The target was a CMP/dCMP-type deaminase domain-containing protein.

Target sequence: METTDADLIKRAAEALNPQQLADGSWVADVGAAVEAGDGTVHTGASVGGYLSVCAEQSALSQMVSRTGPVLRRVVAVWADPDGGALHVLPPCGRCREFLRVLRQENLDAIVVLGPDHRTTLRELLPVHGWHAEQV

Starting nanobody, numbered sequentially along the chain: QVQLVESGGGLVQAGGSLRLSCAASGFTVSTHVMWWYRQAPGKEREWVAAISARDSSTWYADSVKGRFTISRDNAKNTVYLQMNSLKPEDTAVYYCNVLVFTGGIPVGDYWGQGTQVTVSA

The two are predicted to dock like this:
């Protein structure tokens, strides 16, 4: 049974726990949720700093360890520090490639951009890989 | 203590209108995203509409776009769902929902008791 995209946004928001580290970098100021191929939802939060981890990578790592590499949907959010306004973030280029290299079929995964707005990883990464054309 | 209380449901003929209210306490509606969901008999709960905290942007499920309008009255700490051109398929219990934050940290996901909307042919 599928959760709605709004439900997935809320699950991503539940992973938020923003804290500033001693060096001024932030952790958990972005939260992410992924829906696996079996319908389970896994969450993760960002780690900033010198060796950073995107929230999507964190959530995906949990999914892989628990159910496997099949991704159905992904979303990331951050919240205004002054209140509960939520902002849905598209994945950065590194995260787009990270999702794809895990499994080529993840190009068909849904990237949630808002409660009534979605796209596919394929649309966000139309040219990819190291074998585009042999000349 | 966070509470959400929905009201305004009832029986209405197809093509009619209803306005649902969600009175909130224990948090400030204007600083949170507010959500409406519905659950028809035998179906999973589904999202209907949302209103953002900051700029009051609104979002709707495809099945209700153009017919339903979410709004809020910050002075009354209340959220509304205006439902126009109602169809039998809109028959459901409607729930107001909020994920409450304190200092950027989520503290709870709260739901109202729901209000029944029945749309007769």
């Amino acid at each position: 049974m599928e959760t709605t995209d709004a439900d997935l946004i809320k699950r991503a928001a539940e992973a938020l726990n923003p804290q500033q580290l001693a060096d001024g970098s932030w952790v958990a100021d972005v939260g992410a949720a992924v829906e696996a191929g079996d319908g389970t939802v896994h969450t993760g939060a960002s780690v900033g700093g010198y060796l950073s981890v995107c929230a999507e990578q964190s959530a995906l790592s949990q999914m892989v360890s628990r159910t496997g590499p099949v991704l159905r949907r992904v979303v990331a959010v951050w919240a205004d520090p002054d209140g509960g306004a939520l902002h849905v973030l598209p994945p950065c280029g590194r995260c787009r490639e990270f999702l794809r290299v895990l499994r080529q079929e993840n190009l068909d995964a849904i990237v949630v951009l808002g409660p009534d707005h979605r796209t596919t990883l394929r649309e966000l990464l139309p040219v990819h890989g190291w074998h585009a054309e042999q000349v | 203590q966070v509470q959400l209380v929905e009201s305004g449901g009832g029986l209405v003929q197809a093509g009619g209108s209803l306005r649902l209210s969600c009175a909130a306490s224990g948090f400030t509606v204007s600083t949170h995203v507010m959500w409406w969901y519905r659950q028809a008999p035998g179906k999973e709960r589904e999202w209907v509409a949302a209103i953002s905290a900051r700029d009051s942007s609104t979002w709707y499920a495809d099945s209700v776009k153009g017919r339903f309008t979410i709004s809020r009255d910050n002075a009354k700490n209340t959220v509304y769902l205006q439902m126009n051109s109602l169809k039998p398929e809109d028959t459901a219990v409607y729930y107001c929902n909020v994920l409450v934050f304190t200092g950027g940290i989520p503290v709870g996901d709260y739901w109202g008791q729901g209000t029944q909307v029945t749309v007769s042919a």

All structures and binding outcomes described here were computational predictions, not measurements.

The first candidate, Thr31Ala + Ala53Gly, ranked lower than its parent, the starting nanobody. In CDR1, Ala31 kept the main-chain hydrogen bond to target Gly84. In CDR2, glycine lost the contact that Ala53 had made with target Ala85, so the missing methyl group was a plausible cause.

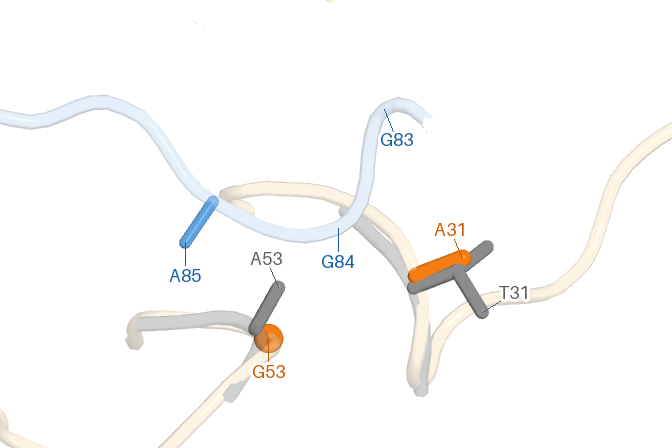
Thr31Ala + Ala53Gly near target Gly83, Gly84 and Ala85, with old side chains gray, new ones orange and target residues blue. These views use one predicted model apiece and draw its polar contacts as dashes; the description keeps to bonds found in a majority of the models.

Phe101Asn + Pro106Leu produced a large predicted loss. In the parent's CDR3, Phe101 lay against target Leu16, Ala79, Gly84 and Leu86, and Pro106 against Glu14 and Leu16. The candidate could not be placed reliably, but a small polar amide was probably a poor substitute for a ring on this hydrophobic patch.

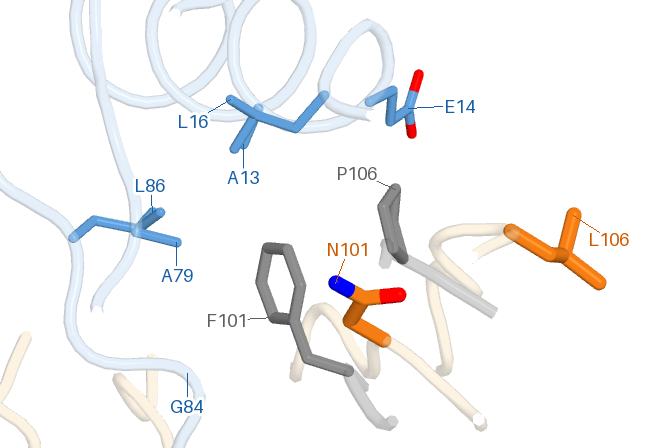
Phe101Asn + Pro106Leu overlaid on the parent's pose, near target Glu14, Leu16, Ala79 and Leu86.

With Leu99Gln + Asp109Tyr, computed binding went down sharply. Leu99 had touched target Ala13 and Glu14, while Asp109 had formed a salt bridge with target Lys10. No dependable complex emerged. Losing that charge pair and a hydrophobic side chain may have outweighed any relief of repulsion between Asp109 and target Glu14.

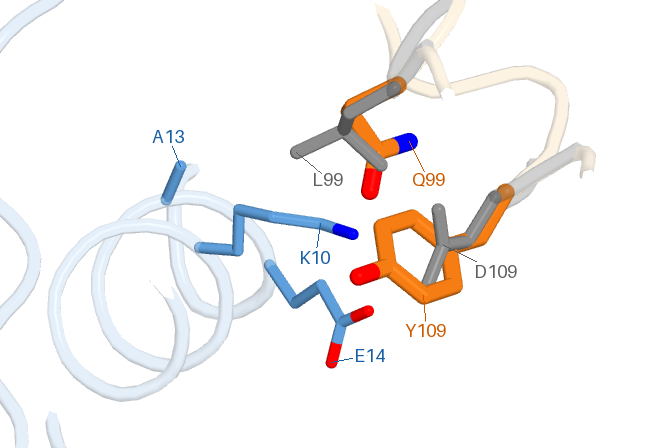
Leu99Gln + Asp109Tyr overlaid on the parent's pose, near target Lys10, Ala13 and Glu14.

Trp35Val + Asn97Tyr was far inferior by the score. Trp35 had covered Ala6 and Lys10 on the target helix, and Asn97 had hydrogen-bonded to the same lysine. The new geometry was uncertain, though valine could have left a cavity and tyrosine could have crowded the lysine.

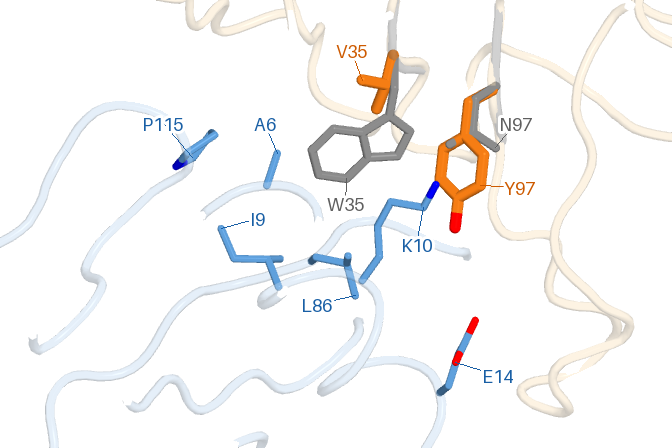
Trp35Val + Asn97Tyr overlaid on the parent's pose, near target Ala6, Ile9 and Lys10.

Val33Asp + Ile105Arg ranked higher and became the parent. Where Val33 had simply rested against target Leu86, Asp33 hydrogen-bonded to that residue's backbone, touched Ala85 and made a main-chain bond with Gly84. Binder position 105 exchanged contact with target Pro18 for Asn17. A short carboxylate suits an exposed backbone amide, which may explain the gain, although the two mutations were not separated.

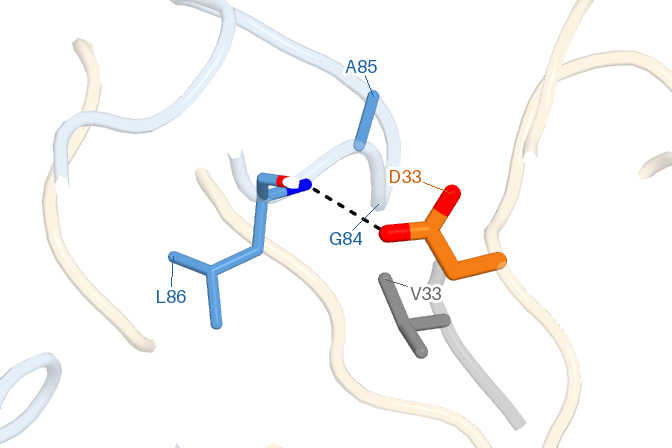
Val33Asp beside target Gly84, Ala85 and Leu86.

The modelled interface deteriorated severely with Thr31Trp + Asn97Lys, leaving no trustworthy pose. Thr31 had bonded through its backbone to target Gly84, and Asn97 had hydrogen-bonded to target Lys10. A lysine facing that lysine would be expected to repel it, though the bulky tryptophan could also have contributed.

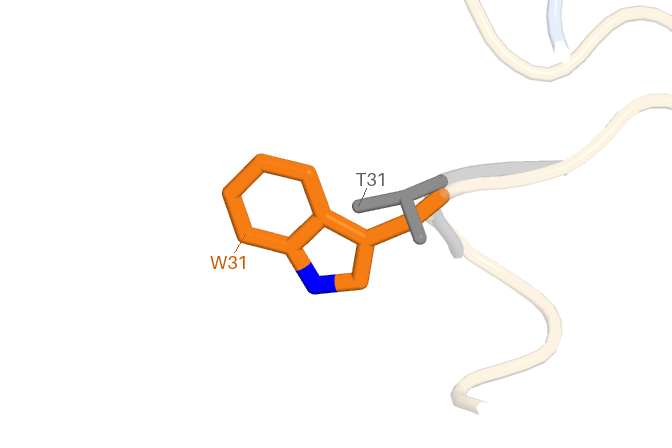
Thr31Trp overlaid on the parent's pose, with no target residue near enough to draw.

His32Met + Trp59Ile ranked far lower. Met32 only grazed target Gly83 and Gly84, against which histidine had sat. Ile59 still reached target Pro115 and Asp116, but presumably covered them less well than a broad indole. Hydrogen bonds from binder Asp33 to target Gly84 and from binder Tyr60 to target Asp116 also disappeared, suggesting that both regions had loosened.

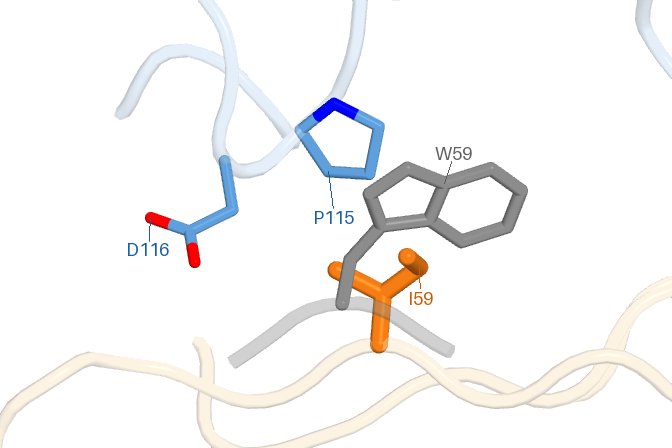
Trp59Ile beside target Pro115 and Asp116.

Asp33Val + Pro106Tyr left computed binding essentially unchanged, and the parent was retained. Valine gave up the hydrogen bonds to target Gly84 and Leu86. Whereas Pro106 had touched only target Leu16, Tyr106 lay against Ala13 and Glu14 and formed a main-chain bond with Leu16. A gain at one site may have offset a loss at the other.

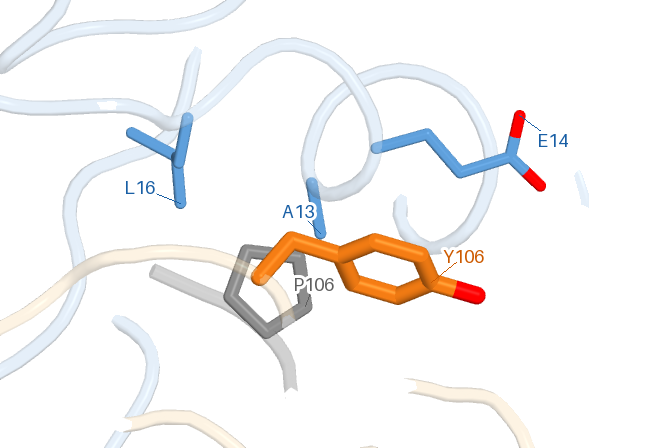
Pro106Tyr beside target Ala13, Glu14 and Leu16.

A predicted loss followed Asp33Val + Phe101Ile. The hydrogen bonds at position 33 were again forfeited. Ile101 still met target Ala79, Gly84 and Leu86, but lost the contact with Ala13 and the main-chain bond to Gly83. The smaller hydrophobic residue apparently preserved the pose without compensating for the missing aspartate.

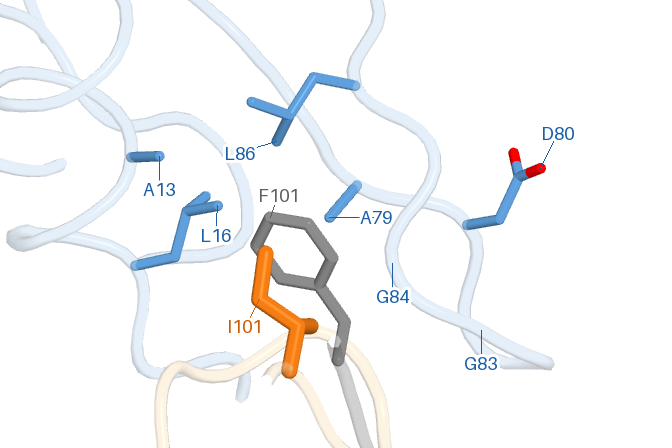
Phe101Ile among target Ala13, Leu16, Ala79, Gly84 and Leu86.

For Asp33Pro + Arg105Ile, computed binding went down steeply, and no reliable pose remained. Arg105 had contacted target Asn17, but its reversion left a sequence that differed from the starting nanobody only at position 33, which implicated proline. Lacking both a carboxylate and a backbone amide hydrogen, it probably fitted poorly against the target loop from Gly84 to Leu86.

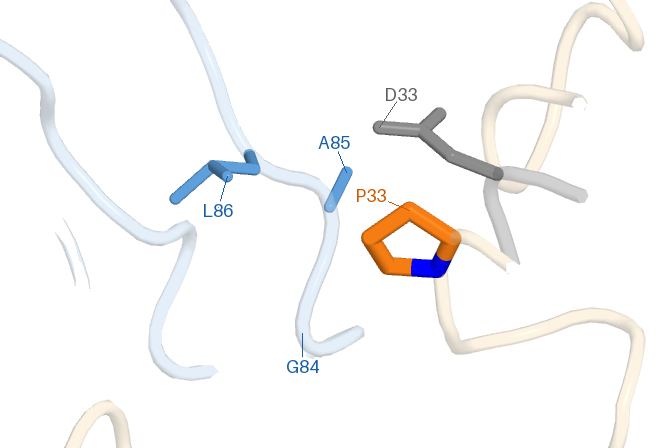
Asp33Pro beside target Gly84, Ala85 and Leu86.

His32Tyr + Thr102Ile ranked about level with the parent and was not adopted. Tyr32 kept contact with target Gly84 but not Gly83. Thr102 had only brushed target Pro81 and Asp82, and isoleucine found no consistent partner. Main-chain bonds to target Gly83 and Gly84 were lost while binder Ala53 regained target Ala85, suggesting that this loop tolerated some rearrangement.

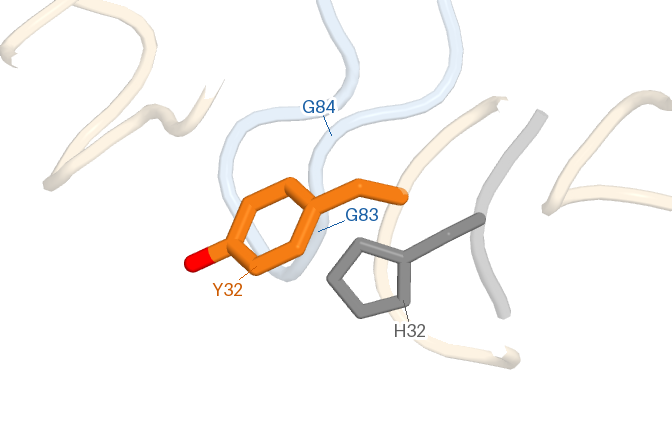
His32Tyr beside target Gly83 and Gly84.

Leu99Trp + Gly104Asn brought a large predicted loss. Leu99 had leaned on target Lys10, and Gly104 had made a main-chain bond with target Pro81. Without a credible pose the cause remained open: tryptophan may have been too large, or CDR3 may have needed the conformational freedom of glycine.

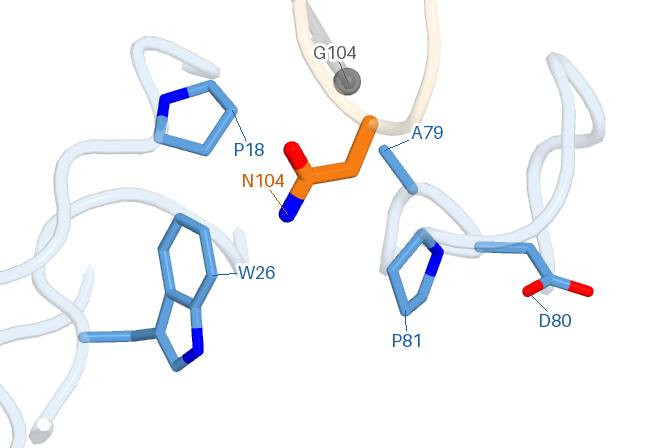
Gly104Asn near target Pro18, Trp26 and Pro81.

Asp33Glu + Trp59Leu proved far inferior by the score and could not be positioned with confidence. Glutamate kept the charge, but its extra methylene may have spoiled the hydrogen bond to the target Leu86 backbone. Leucine also removed the ring covering target Pro115 and Asp116, so either mutation could have been responsible.

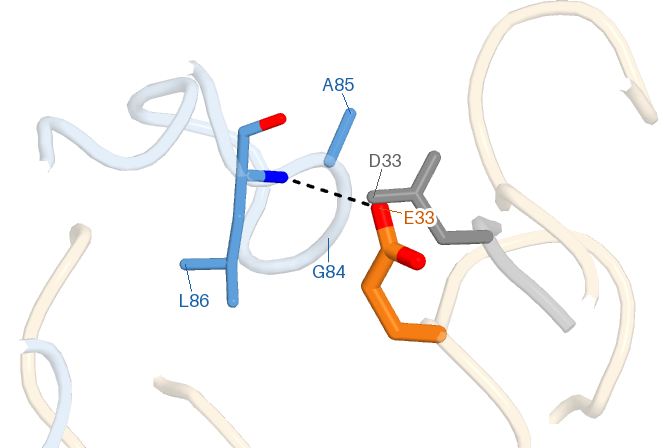
Asp33Glu beside target Gly84, Ala85 and Leu86.

With His32Tyr + Pro106Phe the modelled interface improved, and this candidate became the parent. Phe106 replaced proline's contact with target Leu16 by a main-chain bond and extended across Ala13 and Glu14, while binder Phe101 regained Leu16. Tyr32 again touched only target Gly84, and the main-chain bonds to Gly83 and Gly84 again lapsed. Because His32Tyr had appeared in a neutral candidate, aromatic coverage of the helix was the likelier source of the gain.

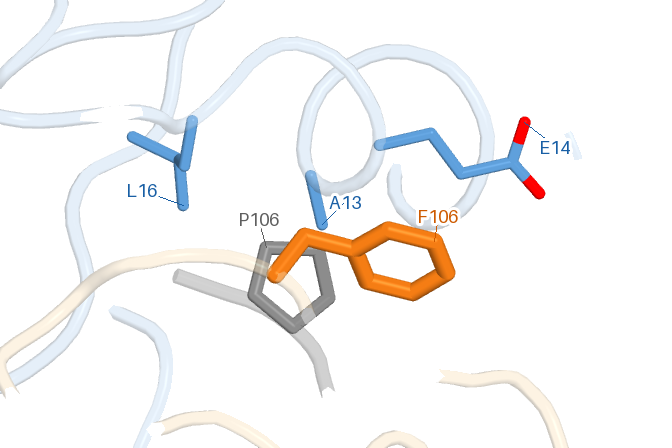
Pro106Phe beside target Ala13, Glu14 and Leu16.

Leu99Phe + Phe106Tyr ranked lower than this new parent. Phe99 kept leucine's contact with target Lys10 and spread onto Ala13 and Glu14, while Tyr106 lost Ala13 but held Glu14 and Leu16. The two rings may have competed for the same helical surface, although the contacts alone did not clearly explain the decline.

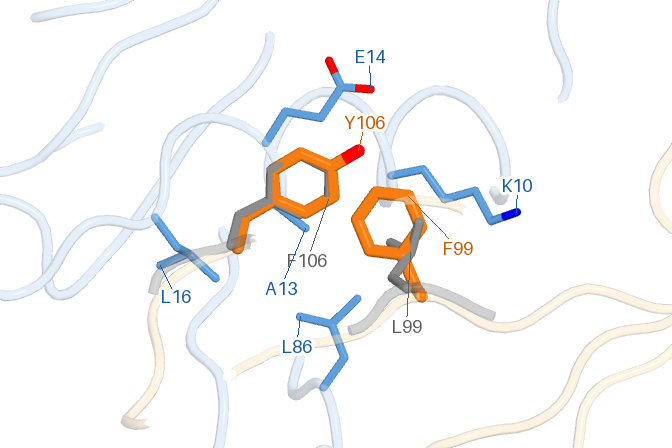
Leu99Phe + Phe106Tyr near target Lys10, Ala13, Glu14 and Leu16.

Computed binding went down greatly with Asp33Gln + Asp109Gly, and the pose became uncertain. The parent's Asp33 had bonded to the backbone of target Leu86, and its Asp109 had paired with target Lys10. Glycine could not form that salt bridge, and the longer, neutral glutamine probably matched the loop less well.

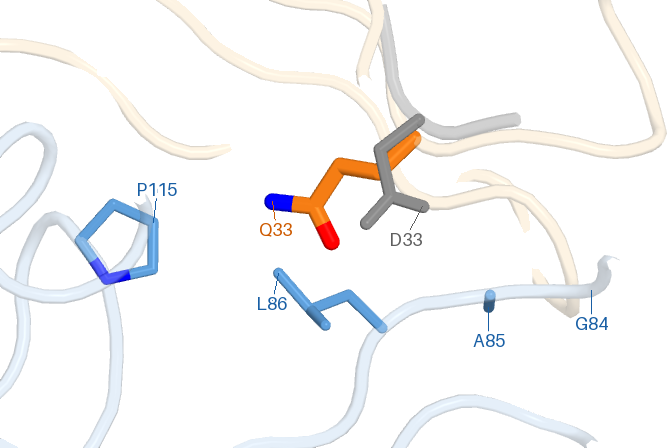
Asp33Gln near target Gly84, Ala85, Leu86 and Pro115.

The best design overall therefore carried His32Tyr + Val33Asp + Ile105Arg + Pro106Phe. It ranked far higher than the starting nanobody, and its interface was predicted with confidence.

Final sequence: QVQLVESGGGLVQAGGSLRLSCAASGFTVSTYDMWWYRQAPGKEREWVAAISARDSSTWYADSVKGRFTISRDNAKNTVYLQMNSLKPEDTAVYYCNVLVFTGGRFVGDYWGQGTQVTVSA

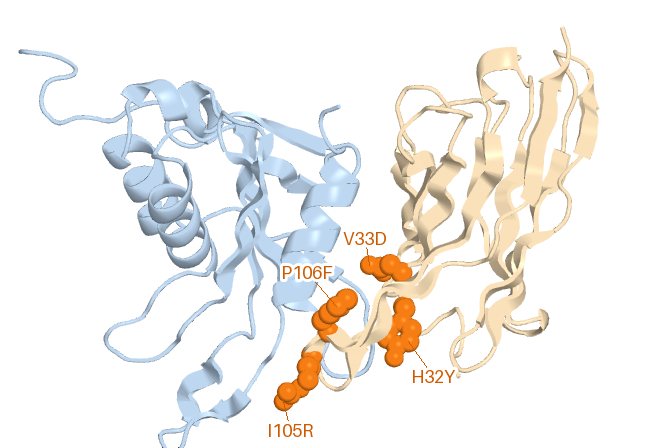
The final complex, with the target pale blue, the binder pale orange and the side chains that differ from the start as orange spheres.

Taken together, the predictions favored a binder that combined aromatic coverage with short polar side chains. On the target helix, Lys10 was surrounded by binder Trp35, Tyr37 and Leu99, with Asn97 supplying a hydrogen bond and Asp109 the opposite charge. Phenylalanine was preferred at binder position 101, over the hydrophobic patch of target Leu16, Ala79 and Leu86, and at 106, over target Ala13 and Glu14. The target loop from Gly84 to Leu86 was best matched by aspartate at 33 and alanine at 53. Binder Trp47 and Trp59 covered target Pro115 and Asp116, Lys65 paired with that aspartate, and Arg105 hydrogen-bonded to target Asn17. Tyrosine at 32 appeared tolerated rather than required.

The predictions disfavored proline or longer polar residues at 33, smaller replacements for the rings at 35, 59 and 101, bulky or positive residues at 97, polar or aromatic residues at 99, and removal of the acid at 109. Since mutations were made in pairs, most of these preferences remained inferences about the individual positions.